The target is a PTS EIIA type-2 domain-containing protein from Erysipelotrichales.

Target sequence: MTFFSSSLFLANEDTPNRDDVLPLLCKSMEELEYVNEGFLTSVMIRETAASTAFGNIAIPHSMEMEALKTCIGVAISQKGIRWDNHIVHVVLLVALNKIDKQIFHDLYEALVDLFSKEDVMERMKECTTFAQFEHMICTSISYQEEETA

Starting antibody Fv, with heavy (H:) and light (L:) chains each numbered sequentially: VH: DVQLQESGPSLVKPSQTLSLTCSVTGDSVSKGMWSWIRKFPGNRLEYMGYVEGNGLKIYNPSLKSRISITRDTSKNQYYLDLNSVTTEDTATYYCANALKLYWGQGTLVTVSA VL: DIVLTQSPATLSVTPGNSVSLSCRASQSVSTRLHWYQQKSHESPRLLIKAASERVSGIPSRFSGSGSGTDFTLSINSVETEDFGMYFCQQTDSIIPTFGGGTKLEIK

Predicted starting complex, target first:
Amino acid sequence: MTFFSSSLFLANEDTPNRDDVLPLLCKSMEELEYVNEGFLTSVMIRETAASTAFGNIAIPHSMEMEALKTCIGVAISQKGIRWDNHIVHVVLLVALNKIDKQIFHDLYEALVDLFSKEDVMERMKECTTFAQFEHMICTSISYQEEETA
Amino acid sequence: DVQLQESGPSLVKPSQTLSLTCSVTGDSVSKGMWSWIRKFPGNRLEYMGYVEGNGLKIYNPSLKSRISITRDTSKNQYYLDLNSVTTEDTATYYCANALKLYWGQGTLVTVSA
Amino acid sequence: DIVLTQSPATLSVTPGNSVSLSCRASQSVSTRLHWYQQKSHESPRLLIKAASERVSGIPSRFSGSGSGTDFTLSINSVETEDFGMYFCQQTDSIIPTFGGGTKLEIK
């Protein structure tokens, strides 16, 4: 997927809580000029409305604040990240440019379908590098396409 | 000051698509979170799904293959389409703002041959 | 799915008496639990948000307590206008769920 990058990837960081992870990812996005200042606050407003955690993942995002460039920040934790009343192992922070709003629903569903598979999640927990993560994503997408064809 | 009003048919035949409109005044459907909720006979409530200002649509998995929520920001309306209905879909349907927790008046839809 | 179990299903009370309505969650929802009242032929009305925060305009005889899995809506000195259905809702999951409701009726 073209929205991931090594500059927006955290693995084996000691980030025990949502409030440790989101500031790091948002700061990286701001430094890359993919989002404007205030993006973290906008993401937290969405989280307050309803948790974005689902199973072992969280997909934090903003309801209204548009990104300068669509990107996905990734945090992987073998120990887990406390997300309110959930423990998640993969965080996918989505920043969305308005040009990509039409695909956001499909992107979201693809991420949920992929990370809902127990075998994918167990392998994902073991990722320590962006290259491993990227390989897992590409391999998992190809496997899904072969099964539905 | 915010008002939500459901509109659409009160009777739908099995296998057809149930289509409803929510008209919103006092707020913008281009922002926030906008949902559909239904109440079955016997008072059981089911959260059907919602759409966010960013275009994200979250559907109840029990309805995922049949439900579509869309919006028209120029008319300040959002819509429910529920495909392949059966008599089990007979319910009162509400639109609601998922952030401010305001509900529309509700509209009864009966699915009957 | 997070299942919310409300009890009792029906509660008969004489106006002036106090009651407590229970909502139990199948897993912790912290304080992301809300209470609604629905009178006949009306839309649901939010009473209490976030377990204990009374919404502006709601009479002080309504109060909410609890966190985690066990929640209570209390109505001190029930008035005739209070009869109807009461629902709890959790918003801890990405798709919210509702309890089955408690019908409050005149004894």

All structures and binding outcomes here are computed predictions, not measurements.

Judge the mutant carrying L:Ser30Asp and L:Ile94Lys: does predicted binding drop from that of the starting design? No, it climbs. L:Ile94 lies against target Tyr108, whereas L:Lys94 rests on target Phe54, whose ring may suit the long hydrocarbon stem of lysine. L:Asp30 gives up the serine's hydrogen bond to target Asn85 and sits near the like charge of target Asp84. That looks unfavorable, so the lysine is the likelier source of the gain, though neither substitution is tested alone. This mutant becomes the template, the best design so far, on which further substitutions are made and judged.

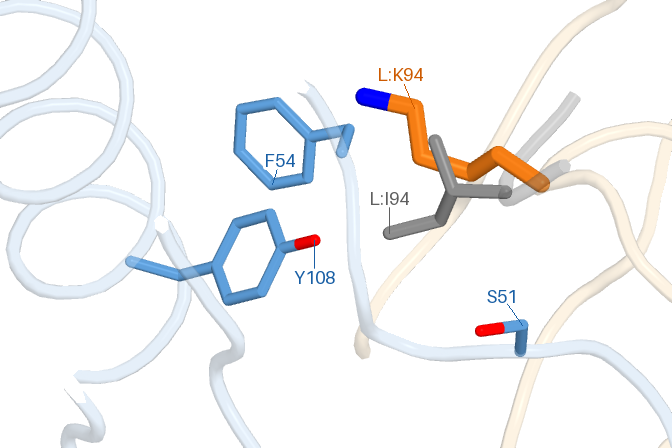
L:Ile94Lys beside target Ser51, Phe54 and Tyr108, with the old side chain gray, the new one orange and target residues blue. In every panel, a dashed line is a polar contact in that particular model; a bond that most other predictions lack is treated as absent in the text.

Does the mutant with H:Glu52Asp, H:Gly55Asp and L:Ser93Ala lose or gain predicted affinity relative to the template? It loses affinity. In CDR-H2, H:Asp52 keeps the glutamate's salt bridge to target Arg46 and hydrogen bond to target His61, but no longer packs against the arginine. H:Asp55 adds a salt bridge to target Lys101, while L:Ala93 loses a marginal contact. Backbone hydrogen bonds around target Met63 to Met65 also rearrange, suggesting that the shorter acid or the loss of glycine shifts the loop at a cost the new bridge cannot repay.

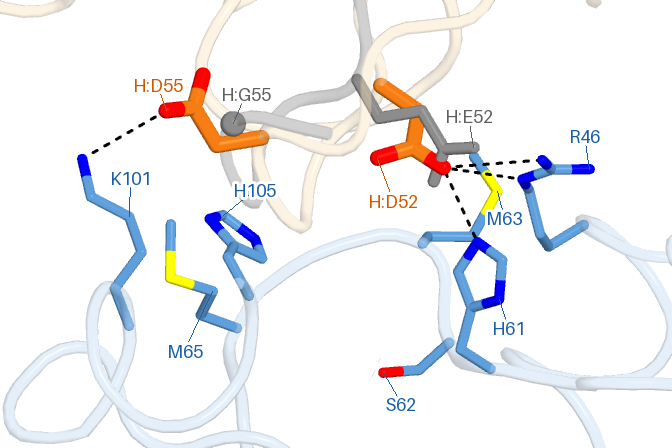
H:Glu52Asp and H:Gly55Asp with target Arg46, His61, Met63 and Lys101.

Should the mutant with H:Lys31Arg, H:Gly32Arg and H:Ile58Thr be considered a downgrade from the template? No, it is predicted to be essentially a lateral move. In CDR-H1, H:Arg31 lies against target Glu64 as the lysine does, and H:Arg32 retains the glycine's backbone hydrogen bond to it. Neither forms a salt bridge. H:Thr58 loses the isoleucine's contact with target Tyr108, perhaps offset by new CDR-H2 contacts with target His105. The template stays.

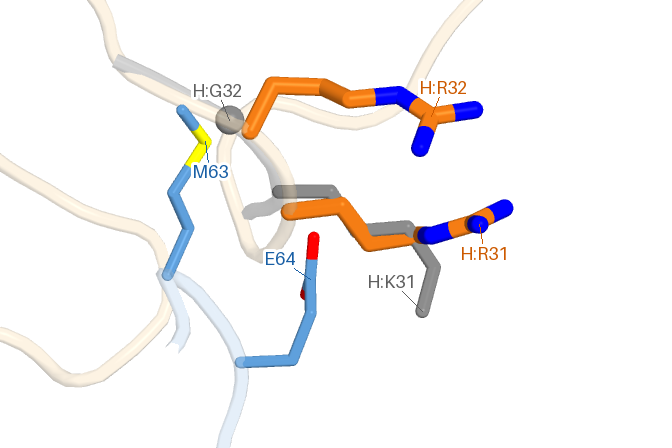
H:Lys31Arg and H:Gly32Arg near target Met63 and Glu64.

Do H:Glu52Leu, L:Val29Asn and L:Asp30Met compromise recognition of the target? Yes, predicted recognition is severely compromised. The mutant cannot be placed reliably on the target, so its contacts are unknown. In the template, L:Val29 only grazes target Asn85 and L:Asp30 sits near a like charge, but H:Glu52 holds both target Arg46 and His61. Leucine can supply neither a salt bridge nor a side-chain hydrogen bond, making it the main suspect.

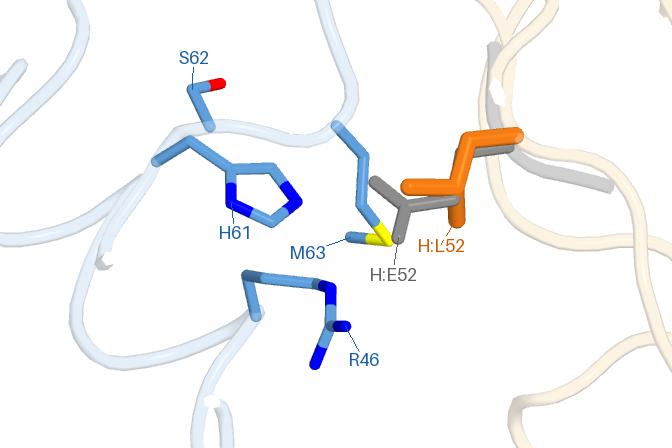
H:Glu52Leu, overlaid on the template's pose, with target Arg46, His61, Ser62 and Met63.

Are H:Leu99Ile, L:Thr91Ser and L:Asp92Asn harmful or helpful to the modelled complex? Helpful. In CDR-L3, L:Asp92 makes a backbone hydrogen bond to target His86 but lies close to the like charge of target Asp84. Neutral L:Asn92 gives up that bond and settles against Asp84, plausibly relieving repulsion. L:Ser91 keeps the threonine's contact with target Ala49 and hydrogen-bonds to the backbone of target Thr48, while the backbone bond to target Ser51 passes to L:Ser93. In CDR-H3, H:Ile99 touches target Ile45 and Met63 just as leucine does. All three substitutions enter the template.

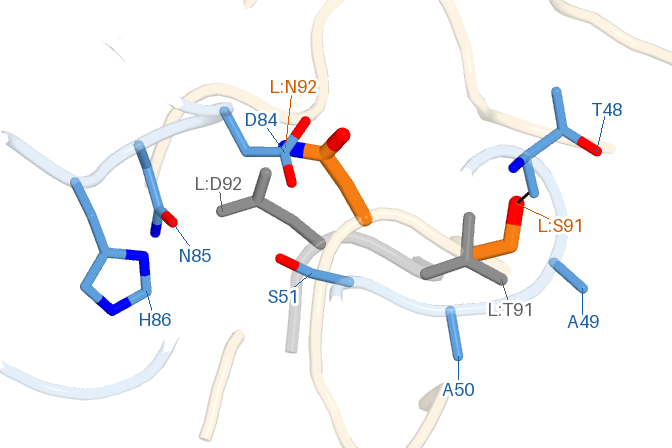
L:Thr91Ser and L:Asp92Asn with target Thr48 to Ser51 and Asp84 to His86.

Does the mutant with H:Ile58Gln, L:Ser28Phe and L:Ser91Ala weaken or strengthen the predicted association? It strengthens it. H:Ile58 simply leans on target Tyr108, whereas H:Gln58 hydrogen-bonds to it and packs against target Phe54. A long side chain with a polar tip seems suited to this aromatic pair, although the credit cannot be separated. L:Ala91 still contacts target Ala49, and the serine's bond to target Thr48 appears dispensable. L:Phe28, like the serine, only brushes target Asn85. This mutant is the new template.

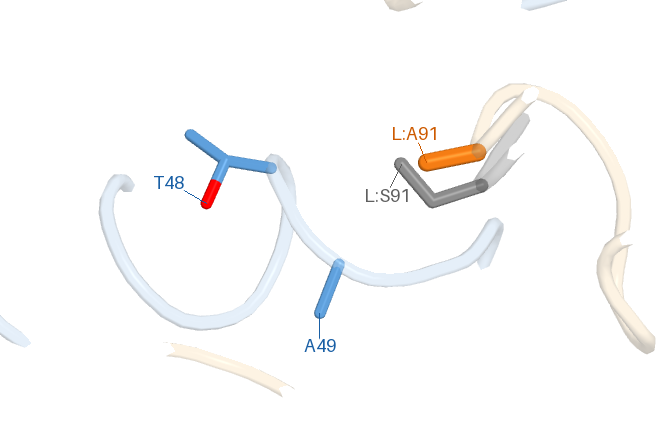
L:Ser91Ala beside target Thr48 and Ala49.

Judge the mutant with H:Leu56Tyr and L:Ala91Trp: does predicted binding drop? Yes, it drops sharply. H:Leu56 nestles among target His61, Phe104, His105 and Tyr108. Tyrosine gains a hydrogen bond to target Glu109 but loses His61, and H:Glu52 also stops packing against that histidine. L:Trp91 touches target Ala50 instead of Ala49, while H:Met33 and H:Tyr50 lose their contacts with these alanines. Either large ring may be displacing neighbors from a close fit.

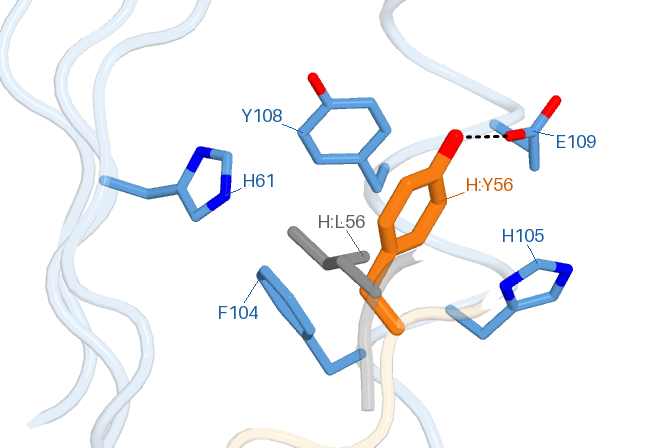
H:Leu56Tyr among target His61, Phe104, His105, Tyr108 and Glu109.

Does the mutant with H:Gly55Met, H:Leu56Tyr and H:Ile99Asn lose or gain predicted affinity? It loses a great deal. H:Met55 reaches target Lys101, which glycine hardly touches, but H:Tyr56 lacks the leucine's contacts with target Phe104 and His105. Polar H:Asn99 keeps target Met63 and loses Ile45, and H:Gln58 comes away from target Phe54. Poorer hydrophobic packing at several places is a plausible cause.

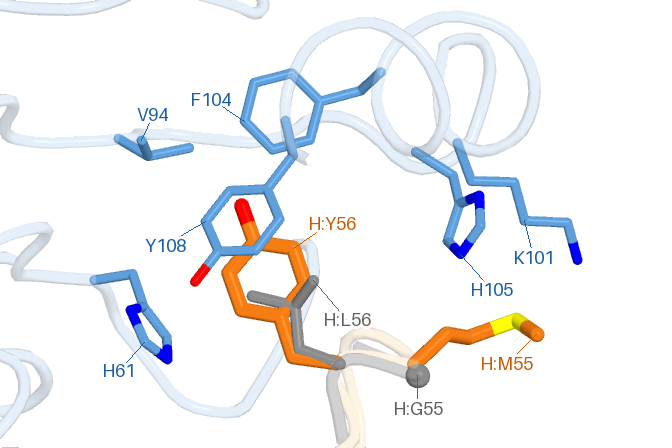
H:Gly55Met and H:Leu56Tyr with target His61, Lys101, Phe104, His105 and Tyr108.

Should the mutant with H:Asn54Leu, H:Leu56Tyr and L:Pro96Ile count as a downgrade? Yes, a large predicted downgrade. H:Leu54 keeps the backbone bond to target Met63 but loses the asparagine's hydrogen bonds to target Ser62 and His105. H:Tyr56 retains only target Phe104 and Tyr108, L:Ile96 loses the proline's contact with target Ala50, and H:Gln58 lets go of both its aromatic partners. Tyrosine at H:56 is never tested alone, but its recurrence in poor mutants suggests that it fits less well than leucine.

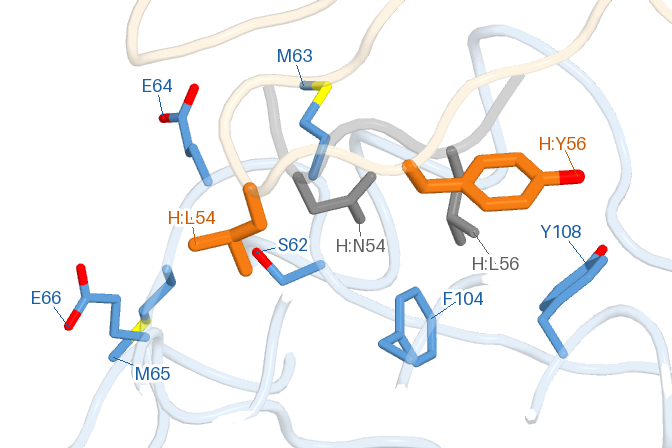
H:Asn54Leu and H:Leu56Tyr with target Ser62 to Glu66, Phe104 and Tyr108.

Do H:Glu52Ser, H:Gly55Thr and L:Asn92Asp compromise recognition? Yes, severely, according to the prediction. No dependable binding arrangement emerges, so only the template's contacts offer clues. Serine lacks the charge and reach with which H:Glu52 engages target Arg46 and His61. Threonine may restrict the loop at H:Gly55, and L:Asp92 restores a negative charge at the position facing target Asp84. Any of these could contribute.

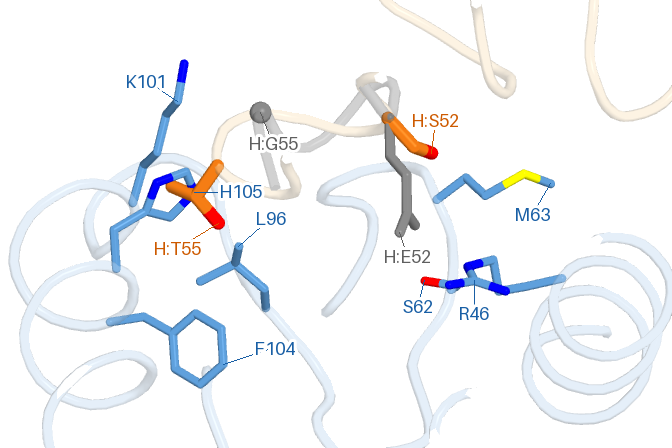
H:Glu52Ser and H:Gly55Thr, overlaid on the template's pose, with target Arg46, Met63, Lys101 and His105.

Are H:Glu52Ser and H:Gln58Met harmful or helpful to the modelled complex? Very harmful. Again the binder's placement is too uncertain to read contacts from. Methionine cannot reproduce the glutamine's hydrogen bond to target Tyr108, but earlier designs dock with isoleucine or threonine at H:58. The stronger inference is that the complex depends on the acid at H:52, since every mutant lacking it fails to dock convincingly.

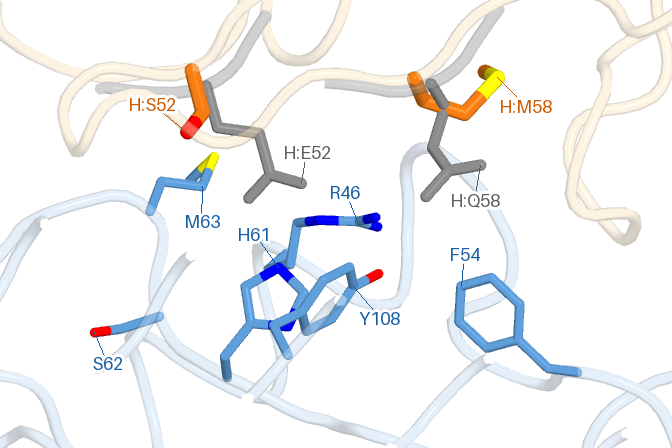
H:Glu52Ser and H:Gln58Met, overlaid on the template's pose, with target Arg46, Phe54, His61 and Tyr108.

Does the mutant with H:Gly32Thr and H:Gly53Phe weaken or strengthen the predicted association? It weakens it. H:Thr32 trades the backbone bond to target Glu64 for one to Met63. H:Phe53 spreads over target Ser62 to Met65 but loses the glycine's backbone bond to Met63, and H:Asn54 detaches from Ser62 and Met63. Because H:32 accepts arginine in an earlier mutant, the likelier problem is the ring at H:53 holding the two loops apart.

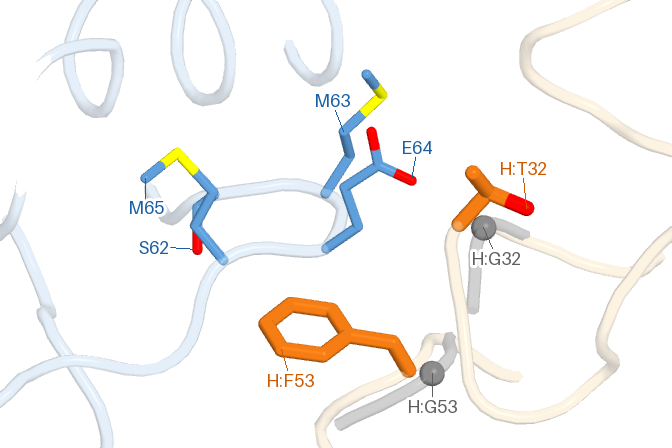
H:Gly32Thr and H:Gly53Phe along target Ser62, Met63, Glu64 and Met65.

Judge the mutant with H:Asn54Thr and L:Phe28Gly: does predicted binding drop? Yes, it drops. H:Thr54 preserves the backbone bonds to target Met63 and His105 and adds contact with target Glu64 and Leu96. Like leucine at this position, however, it loses the hydrogen bond to the backbone of target Ser62, suggesting a role for the asparagine amide. H:Gln58 also slips off target Phe54. L:28 remains marginal to the interface, so contacts reveal little about its part.

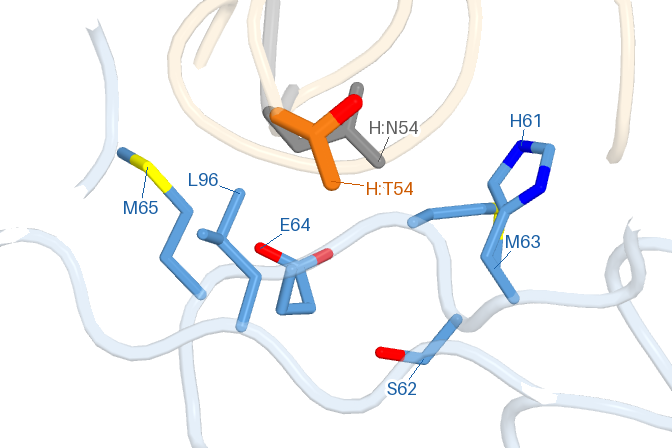
H:Asn54Thr with target His61 to Met65 and Leu96.

Does the mutant with H:Ser30Lys and H:Met33Trp lose or gain predicted affinity? It loses heavily. H:Lys30, like the serine, scarcely reaches target Glu64. H:Trp33 keeps the methionine's contacts with target Arg46 and Ala49 and adds Ala50 and Met63. Meanwhile H:Tyr50 and L:Pro96 lose Ala50, and L:Ser93 loses its backbone bond to target Ser51. The bulky ring probably gains its contacts by crowding out those of its neighbors.

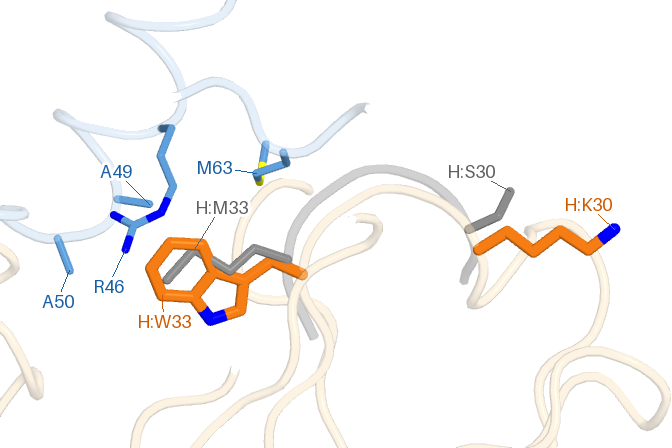
H:Ser30Lys and H:Met33Trp with target Arg46, Ala49, Ala50 and Met63.

The best design overall is the template from the sixth mutant, predicted to bind far better than the start. It carries H:Ile58Gln, H:Leu99Ile, L:Ser28Phe, L:Ser30Asp, L:Thr91Ala, L:Asp92Asn and L:Ile94Lys, and its modelled interface is a confident one.

Final sequence: VH: DVQLQESGPSLVKPSQTLSLTCSVTGDSVSKGMWSWIRKFPGNRLEYMGYVEGNGLKQYNPSLKSRISITRDTSKNQYYLDLNSVTTEDTATYYCANAIKLYWGQGTLVTVSA VL: DIVLTQSPATLSVTPGNSVSLSCRASQFVDTRLHWYQQKSHESPRLLIKAASERVSGIPSRFSGSGSGTDFTLSINSVETEDFGMYFCQQANSKIPTFGGGTKLEIK

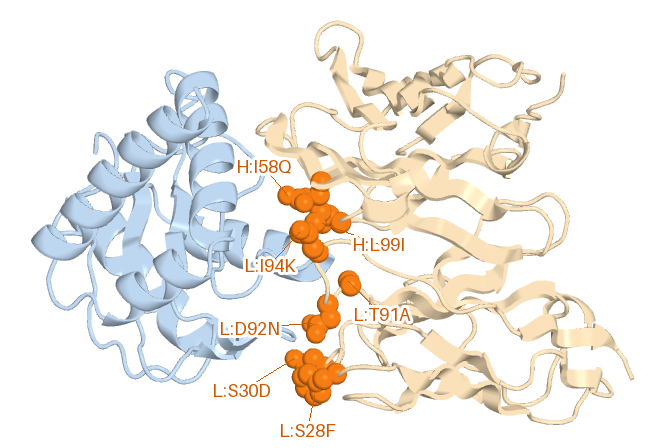
The final complex, with the target pale blue, the binder pale orange and side chains that differ from the start as orange spheres.

What does this target want from a binder? The predictions favor a CDR-H2 with glutamate at H:52 for target Arg46 and His61, glycines at H:53 and H:55, and asparagine at H:54 to bond with the target backbone at Ser62 and Met63. They favor leucine at H:56 against target His61, Phe104, His105 and Tyr108, with H:Gln58 and L:Lys94 covering target Phe54. Around target Ala49 and Ala50, small or flexible residues fare best, namely L:Ala91, L:Pro96 and H:Met33, with hydrophobic H:Ile99 on target Ile45 and Met63. Target Asp84 is best met by neutral L:Asn92 and the salt bridge from L:Arg32.

Although every substitution is tested in combination, the predictions argue against removing the acid at H:52 and against large rings at H:33, H:53, H:56 or L:91. Extra contacts from one side chain tend not to pay when its neighbors lose theirs.